Nanobody variants at a hydrophobic surface of ClpS

Target, the ATP-dependent Clp protease adapter protein ClpS from Actinomycetota: MASVKPLRRSSTKSDVASETTVVTQRPWHVVVWNDPVTPMKVVVVVFKKVFGYSNNKCTQLMLSVHHDGRAVVWSGQRERAESYCVKLQVAGLQSTVEQDS

Starting nanobody (VHH): EVQLVESGGGLVQPGGSLRLSCAASGFTISTVFMSWVRQAPGKGLEWIGRISKSGSLAYNPSLQSLVTISRDNSKNTLYLQMNSLRAEDTATYYCARTIYIDGIYNTYWGQGTTVTVSS

Folding the sequences together gives this model.
């Protein structure tokens, strides 16, 4: 279990109100794998709904899934990565969570 | 009105088997994407598997040997067969429906049915 103590510092909330916990640790990656059954435009719609990315970014991620067989579509804290992964799976995509070794 | 009602949960001994049902109303299950998801006490959601409109199945690789998803279109019901149950399979089990309308998709969840695996 690659769980490091979350960077959940509440002692300086005003100091780091928008500081993310994702940048300096081994992040968890949400990966989507190519699925020959799922139409490309469905993949784009799902990415837009789940992540709120721009149409261009969703299209680039979908093309990476199609051409490279997989793409990392989100990175960050374990609990959020696992939550996103389930949302993608429920939407019909093949998705896993992994952490850099 | 769209409803998903899971049933068939309960207490089962380790090594046992159980079949869960998800009765759907307000739509035809063969026209939508359906999934099973579970949540163990104190844990996050875990996707079990899905059945597509055409009947194509996919499973969580870690659960694939233990579960089977099927549907009966004449009863508008989705099933989850679980075998060789262990204590870690104790969870609330949900079915979920995903549909695409006018370029937008939505997911609808049932209320869940609880399975407890205990000797």
């Amino acid at each position: 279990m690659a769980s490091v103590k979350p960077l959940r510092r509440s002692s300086t909330k005003s100091d780091v109100a928008s500081e993310t916990t994702v940048v300096t640790q081994r992040p968890w990656h949400v990966v989507v794998w190519n699925d020959p059954v799922t139409p490309m435009k469905v993949v784009v719609v799902v990415f837009k709904k789940v992540f709120g990315y721009s149409n261009n970014k969703c299209t680039q991620l979908m093309l990476s899934v199609h051409h490279d067989g997989r793409a990392v579509v989100w990175s960050g804290q374990r609990e959020r990565a696992e939550s996103y992964c389930v949302k993608l799976q429920v939407a019909g995509l093949q998705s896993t969570v992994e952490q850099d070794s | 009105e769209v409803q998903l009602v899971e049933s068939g949960g309960g207490l089962v001994q380790p090594g046992g088997s159980l079949r869960l049902s998800c009765a759907a109303s307000g739509f035809t299950i063969s026209t939508v994407f359906m999934s099973w998801v579970r949540q163990a006490p104190g844990k996050g959601l875990e996707w079990i598997g899905r059945i597509s409109k055409s009947g194509s199945l996919a499973y969580n690789p870690s659960l694939q040997s233990l579960v089977t998803i099927s549907r009966d279109n004449s009863k508008n019901t989705l099933y989850l067969q679980m075998n060789s149950l262990r204590a870690e399979d104790t969870a609330t089990y949900y079915c979920a429906r995903t549909i695409y309308i006018d370029g937008i998709y939505n997911t609808y969840w049932g209320q869940g049915t609880t399975v407890t695996v205990s000797s």

The site on ClpS is largely hydrophobic. One helical stretch supplies V42, V45, V46, K49 and V50, and another supplies V86, Q89, V90 and A91 before running into a loop at G92, L93 and Q94. Residues are numbered sequentially along each chain, so the nanobody positions follow no antibody numbering scheme. Every structure and binding outcome described here is computed rather than measured.

In the starting model, the nanobody's CDR3 spans both helical stretches. Its Y100 lies against target V42 and V45, Y105 against target V46, K49 and A91, and T107 against target V90, while T98 touches target A91 and forms a hydrogen bond to the backbone of V90. F33 in CDR1 rests on target G92, and R50 in CDR2 forms a salt bridge with target D35. The framework residues L45, W47 and W109 meet target V86, Q89 and V90, respectively. All replacements are in the nanobody. Each mutant is made from the running best and compared with it, beginning with the starting design.

Y105A is predicted to bind far worse. The tyrosine bridges the two helical stretches, touching target V46 and K49 on one side and A91 on the other, and a methyl group probably leaves much of that space empty. The mutant has no reliable modelled pose, so this explanation is inferred from the original contacts.

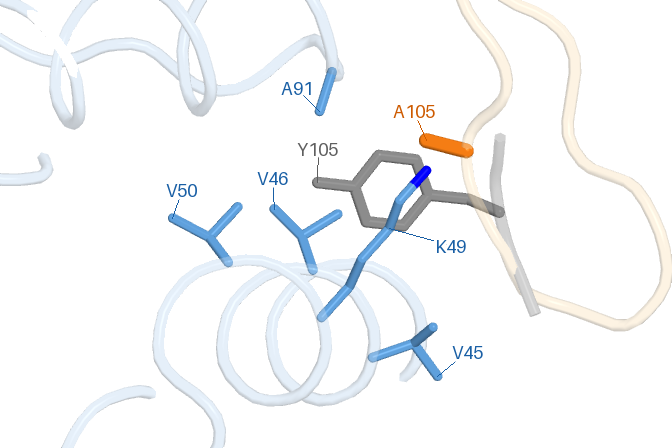
Y105A beside target V45, V46, K49, V50 and A91, with the old side chain in gray, the new one in orange and target residues in blue. The close-ups each come from a single predicted structure, whose polar contacts are dashed; the text follows the consensus of the predictions, so the two can differ.

T107D gives a large predicted loss. The threonine sits against target V90, whereas the aspartate mutant cannot be placed on ClpS with confidence. A carboxylate is costly to remove from water, and a valine offers it no polar partner, which may account for the result.

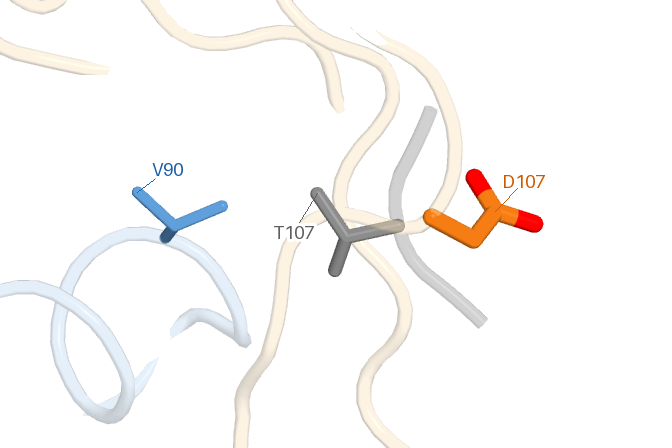
T107D next to target V90, with the mutant laid onto the earlier design's pose.

The double mutant F33H+T107W scores far below the running best. It alters the contacts of nanobody F33 with target G92 and of nanobody T107 with target V90, and no dependable binding geometry emerges. Histidine is more polar than phenylalanine and tryptophan is much bulkier than threonine, so either change, or both, could be responsible.

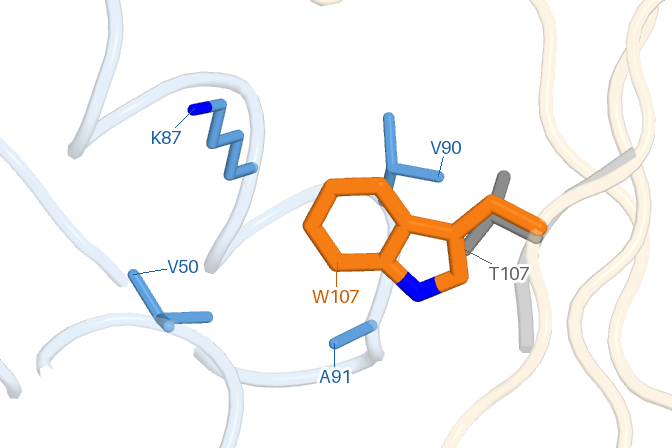
T107W, overlaid on the earlier pose, among target V50, K87, V90 and A91.

F33T is computed to be unfavorable. The phenyl ring lies on target G92, where the absence of a side chain leaves the backbone accessible. Threonine is smaller and more polar and may cover this patch less well, although its own contacts are uncertain.

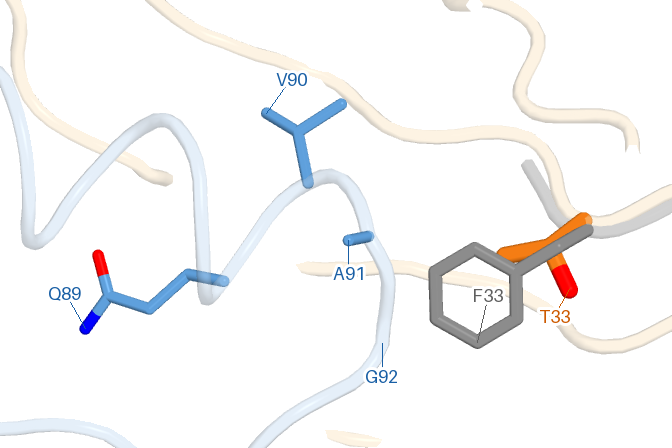
F33T near target Q89, V90, A91 and G92.

Y105D is predicted to be strongly deleterious. The tyrosine's neighbor, target K49, could in principle pair with an acid, but the mutant adopts no well-defined pose. The other neighbors, target V46 and A91, are nonpolar, as is the stem of the lysine itself, which suggests that hydrophobic contact matters more here than a complementary charge.

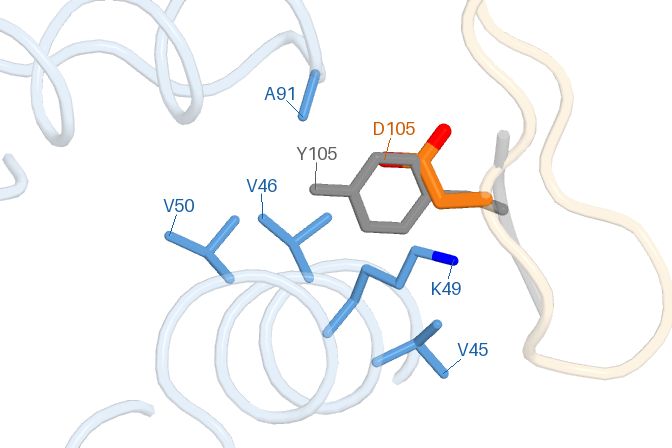
Y105D superimposed on the earlier pose, with target V45, V46, K49, V50 and A91.

A large predicted loss follows from T98L. The threonine both touches target A91 and forms a hydrogen bond to the backbone of target V90. Leucine has no hydroxyl and needs more room, so it plausibly removes a polar anchor and crowds a close approach, though the model is too uncertain to show this. Even a hydrophobic site has backbone groups that need partners.

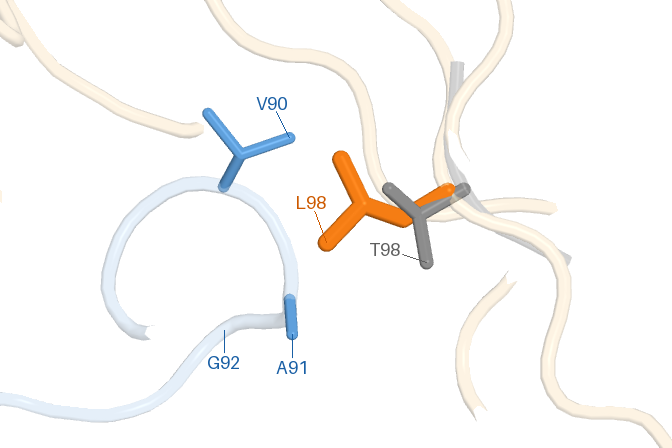
T98L placed in the earlier pose beside target V90, A91 and G92.

With Y105W, the nanobody is predicted to bind worse. Tryptophan keeps a broad nonpolar face for target V46, K49 and A91, yet the mutant does not settle convincingly on the site. The larger, rigid indole may fit poorly in the space that tyrosine occupies, implying that shape counts as well as hydrophobicity.

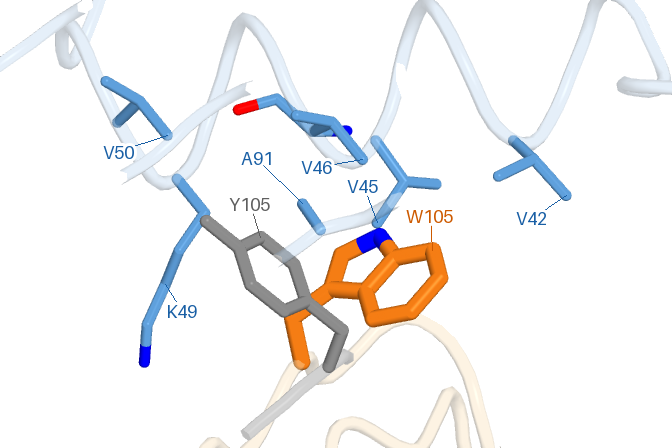
Y105W overlaid on the earlier pose, with target V42, V45, V46, K49, V50 and A91.

S35G, in CDR1, is computed to be highly unfavorable. The serine only grazes target Q89 and V90, and the mutant's placement is unreliable, so the contacts do not explain a loss of this size. One possibility is that glycine loosens the nanobody strand that supports the binding face.

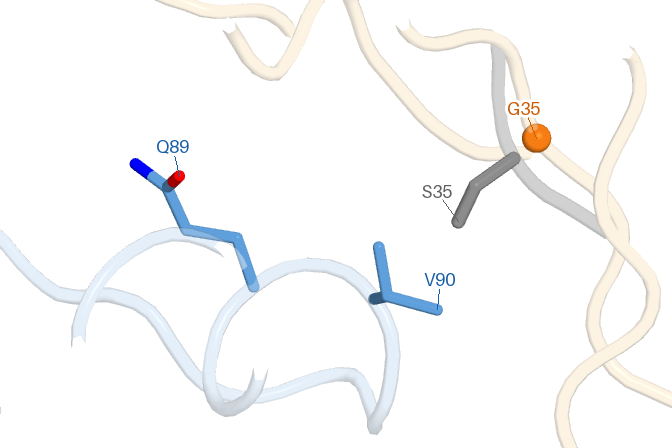
S35G set in the earlier pose near target Q89 and V90.

I104T, in CDR3, is predicted to bind far better and becomes the running best. The isoleucine has no consistent contact with ClpS, and the threonine only brushes target V45 and K49, so direct contact explains little of the gain. Threonine keeps the branched shape while being smaller and more polar, which may suit a partly exposed position or favor a useful loop conformation.

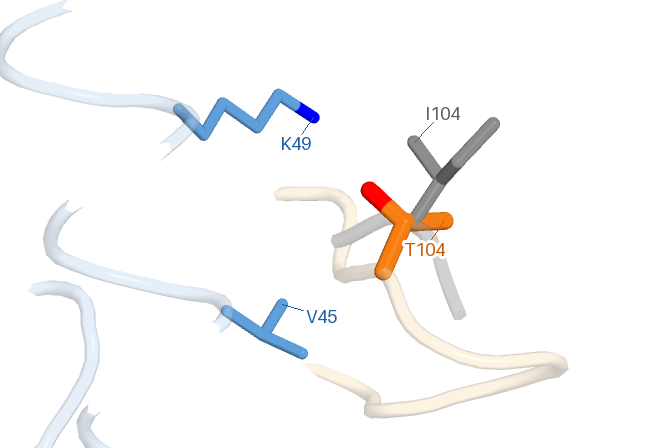
I104T beside target V45 and K49.

Y105D, now on the I104T background, scores far below the running best. Here the tyrosine contacts target V46, K49 and A91, and its backbone also forms a hydrogen bond to that lysine. With aspartate the pose is again unresolved, so the neighboring threonine does not appear to make a short, charged side chain acceptable.

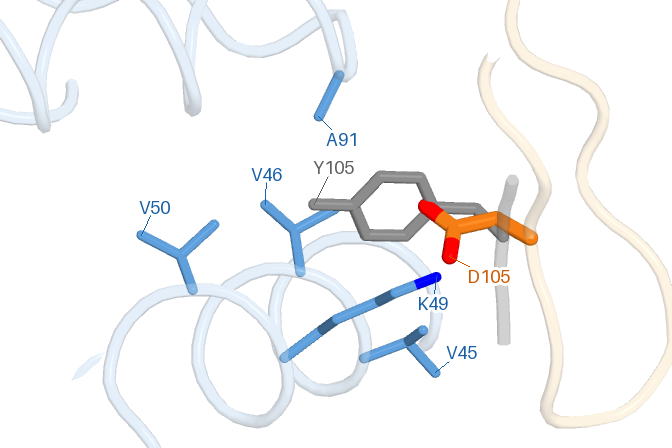
Y105D laid onto the pose of the I104T design, with target V45, V46, K49, V50 and A91.

T104L is predicted to be deleterious. The threonine's faint contact with target V45 and K49 disappears, and leucine, like the original isoleucine, finds no stable partner. Both aliphatic residues thus score below threonine, consistent with a preference for a small polar group at this edge of the interface.

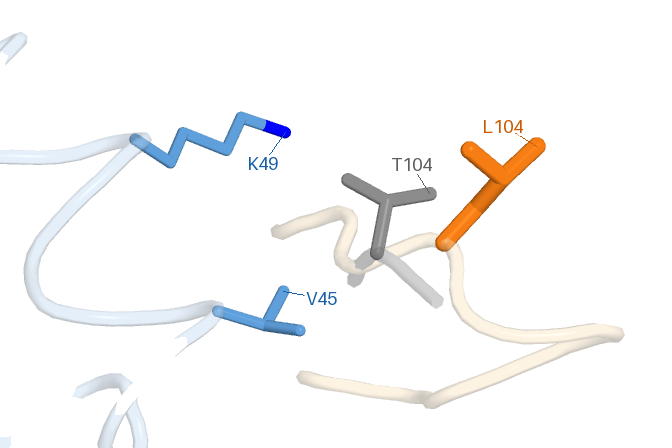
T104L with target V45 and K49.

F33N+Y100H produces a large predicted loss. The asparagine gives up the phenylalanine's contact with target G92 and makes no lasting substitute. The histidine keeps the tyrosine's contact with target V42 and also reaches target A91, forming a hydrogen bond to its backbone. That bond may be insufficient to offset two more polar side chains on a nonpolar surface, but the effects of the replacements cannot be separated.

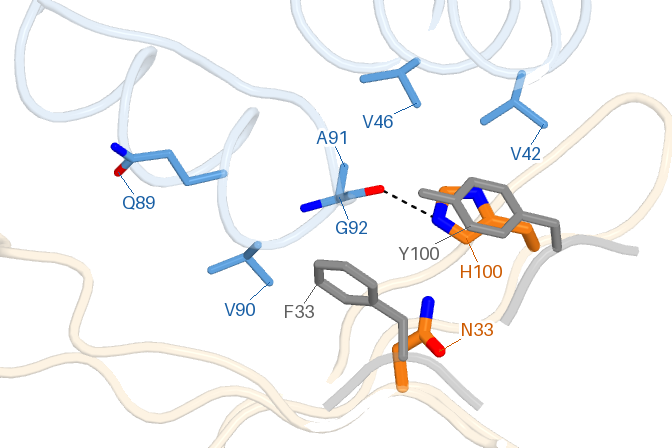
F33N+Y100H with target V42, V46, Q89, V90, A91 and G92.

N106D, in CDR3, is computed to be favorable and joins I104T in the running best. Both asparagine and aspartate make only marginal contact with target K49, and the nanobody shifts on the site. Attraction between the new negative charge and the lysine is a reasonable inference, but no salt bridge is modelled, and the altered pose may also contribute.

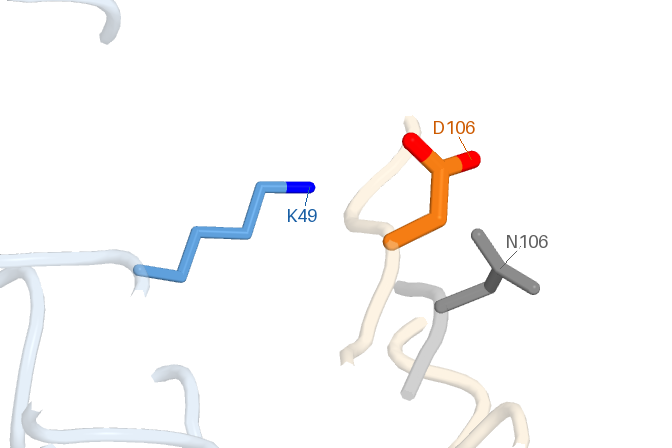
N106D next to target K49.

Y100R is predicted to bind far worse. In the running best, the tyrosine touches target V42 and forms a hydrogen bond to the backbone of target A91, and arginine retains both interactions. The pose also shifts, bringing nanobody V37 against target V86 and nanobody R50 against target G92, with a hydrogen bond to the glycine backbone. These added contacts do not explain the loss, which may instead reflect the cost of holding a positive charge beside the target's valines.

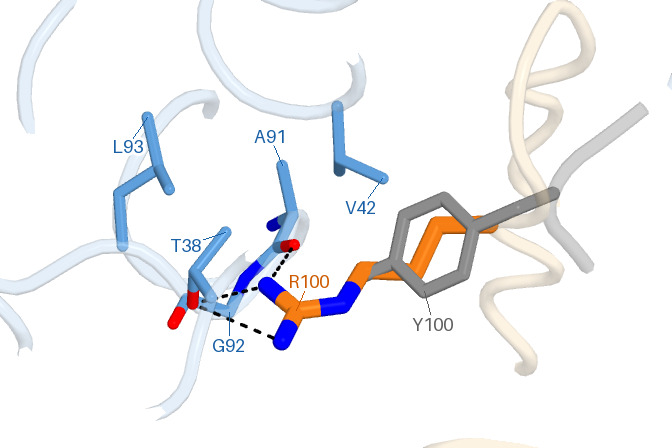
Y100R among target T38, V42, A91, G92 and L93.

F33I+Y100F scores above the running best, and both replacements are carried forward. The isoleucine lightly skims target V90, A91 and G92, where the former ring rested on G92. At nanobody position 100, removal of the hydroxyl ends the hydrogen bond to target A91, and the ring now lies against target V45 and V46 as well as V42. Fuller coverage of this valine cluster is a plausible source of the gain, but neither replacement is tested alone, so the credit belongs to the pair.

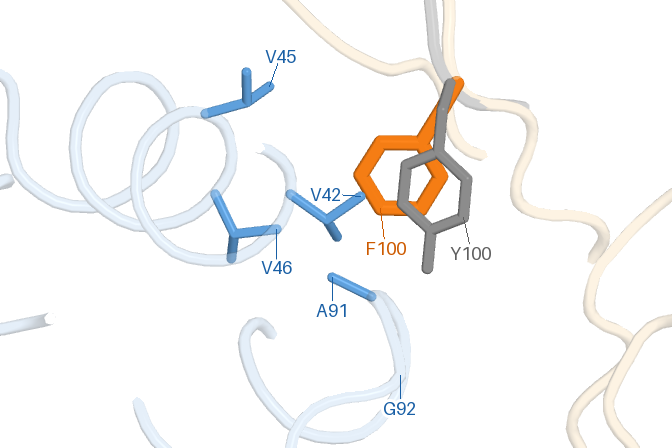
Y100F with target V42, V45, V46, A91 and G92.

Y105M is predicted to be beneficial and is retained. Methionine keeps the contacts with target V46, K49 and A91, although the backbone hydrogen bond to the lysine is lost. Elsewhere, nanobody S35 now meets target V90, and nanobody V37 and W47 meet target V86, while nanobody T107 and W109 lose their hold on target V90. Position 105 therefore does not appear to need an aromatic ring. A flexible nonpolar chain may fill the same space while letting the rest of the binding face settle differently.

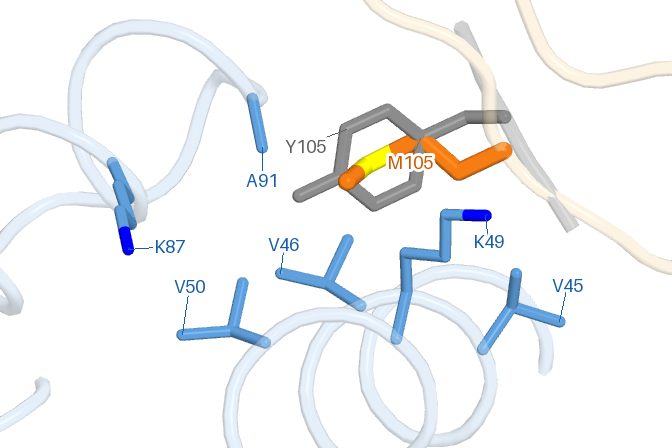
Y105M among target V45, V46, K49, V50, K87 and A91.

The best design overall is F33I+Y100F+I104T+Y105M+N106D. It is predicted to bind far better than the starting nanobody, and its interface is modelled with confidence.

Final sequence: EVQLVESGGGLVQPGGSLRLSCAASGFTISTVIMSWVRQAPGKGLEWIGRISKSGSLAYNPSLQSLVTISRDNSKNTLYLQMNSLRAEDTATYYCARTIFIDGTMDTYWGQGTTVTVSS

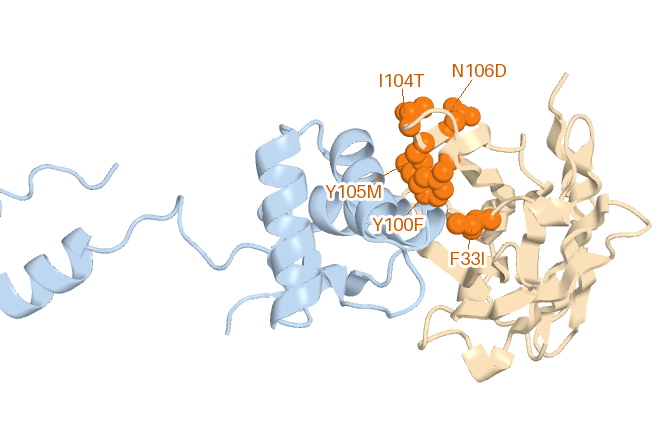
The whole final complex, with ClpS in pale blue, the nanobody in pale orange and the side chains that differ from the start as orange spheres.

The predictions favor a binder that covers the valine-rich surface of ClpS with well-fitted nonpolar side chains and supplies hydrogen bonds to the adjoining backbone. In CDR3, F100 covers target V42, V45 and V46, and M105 spans target V46, K49 and A91. Nanobody V37, L45 and W47 gather around target V86, with W47 also touching target Q89. The polar anchors are nanobody T98, a small hydroxyl-bearing residue bonded to the backbone of target V90, and nanobody R50, which bonds to the backbone of target Q89, G92 and L93 and to the Q89 side chain. Around this core, the predictions favor serine at nanobody position 35, a hydrophobic residue at 33, the small polar threonine at 104 and an acid at 106, near target K49.

They disfavor a very small, acidic or oversized side chain at nanobody position 105, arginine at 100, leucine at 98, a large aliphatic residue at 104, threonine at 33, glycine at 35 and, at least in the starting design, aspartate at 107. More generally, new charge appears better placed at the rim of this site than against its valines, and an added hydrogen bond or contact does not by itself bring a predicted gain.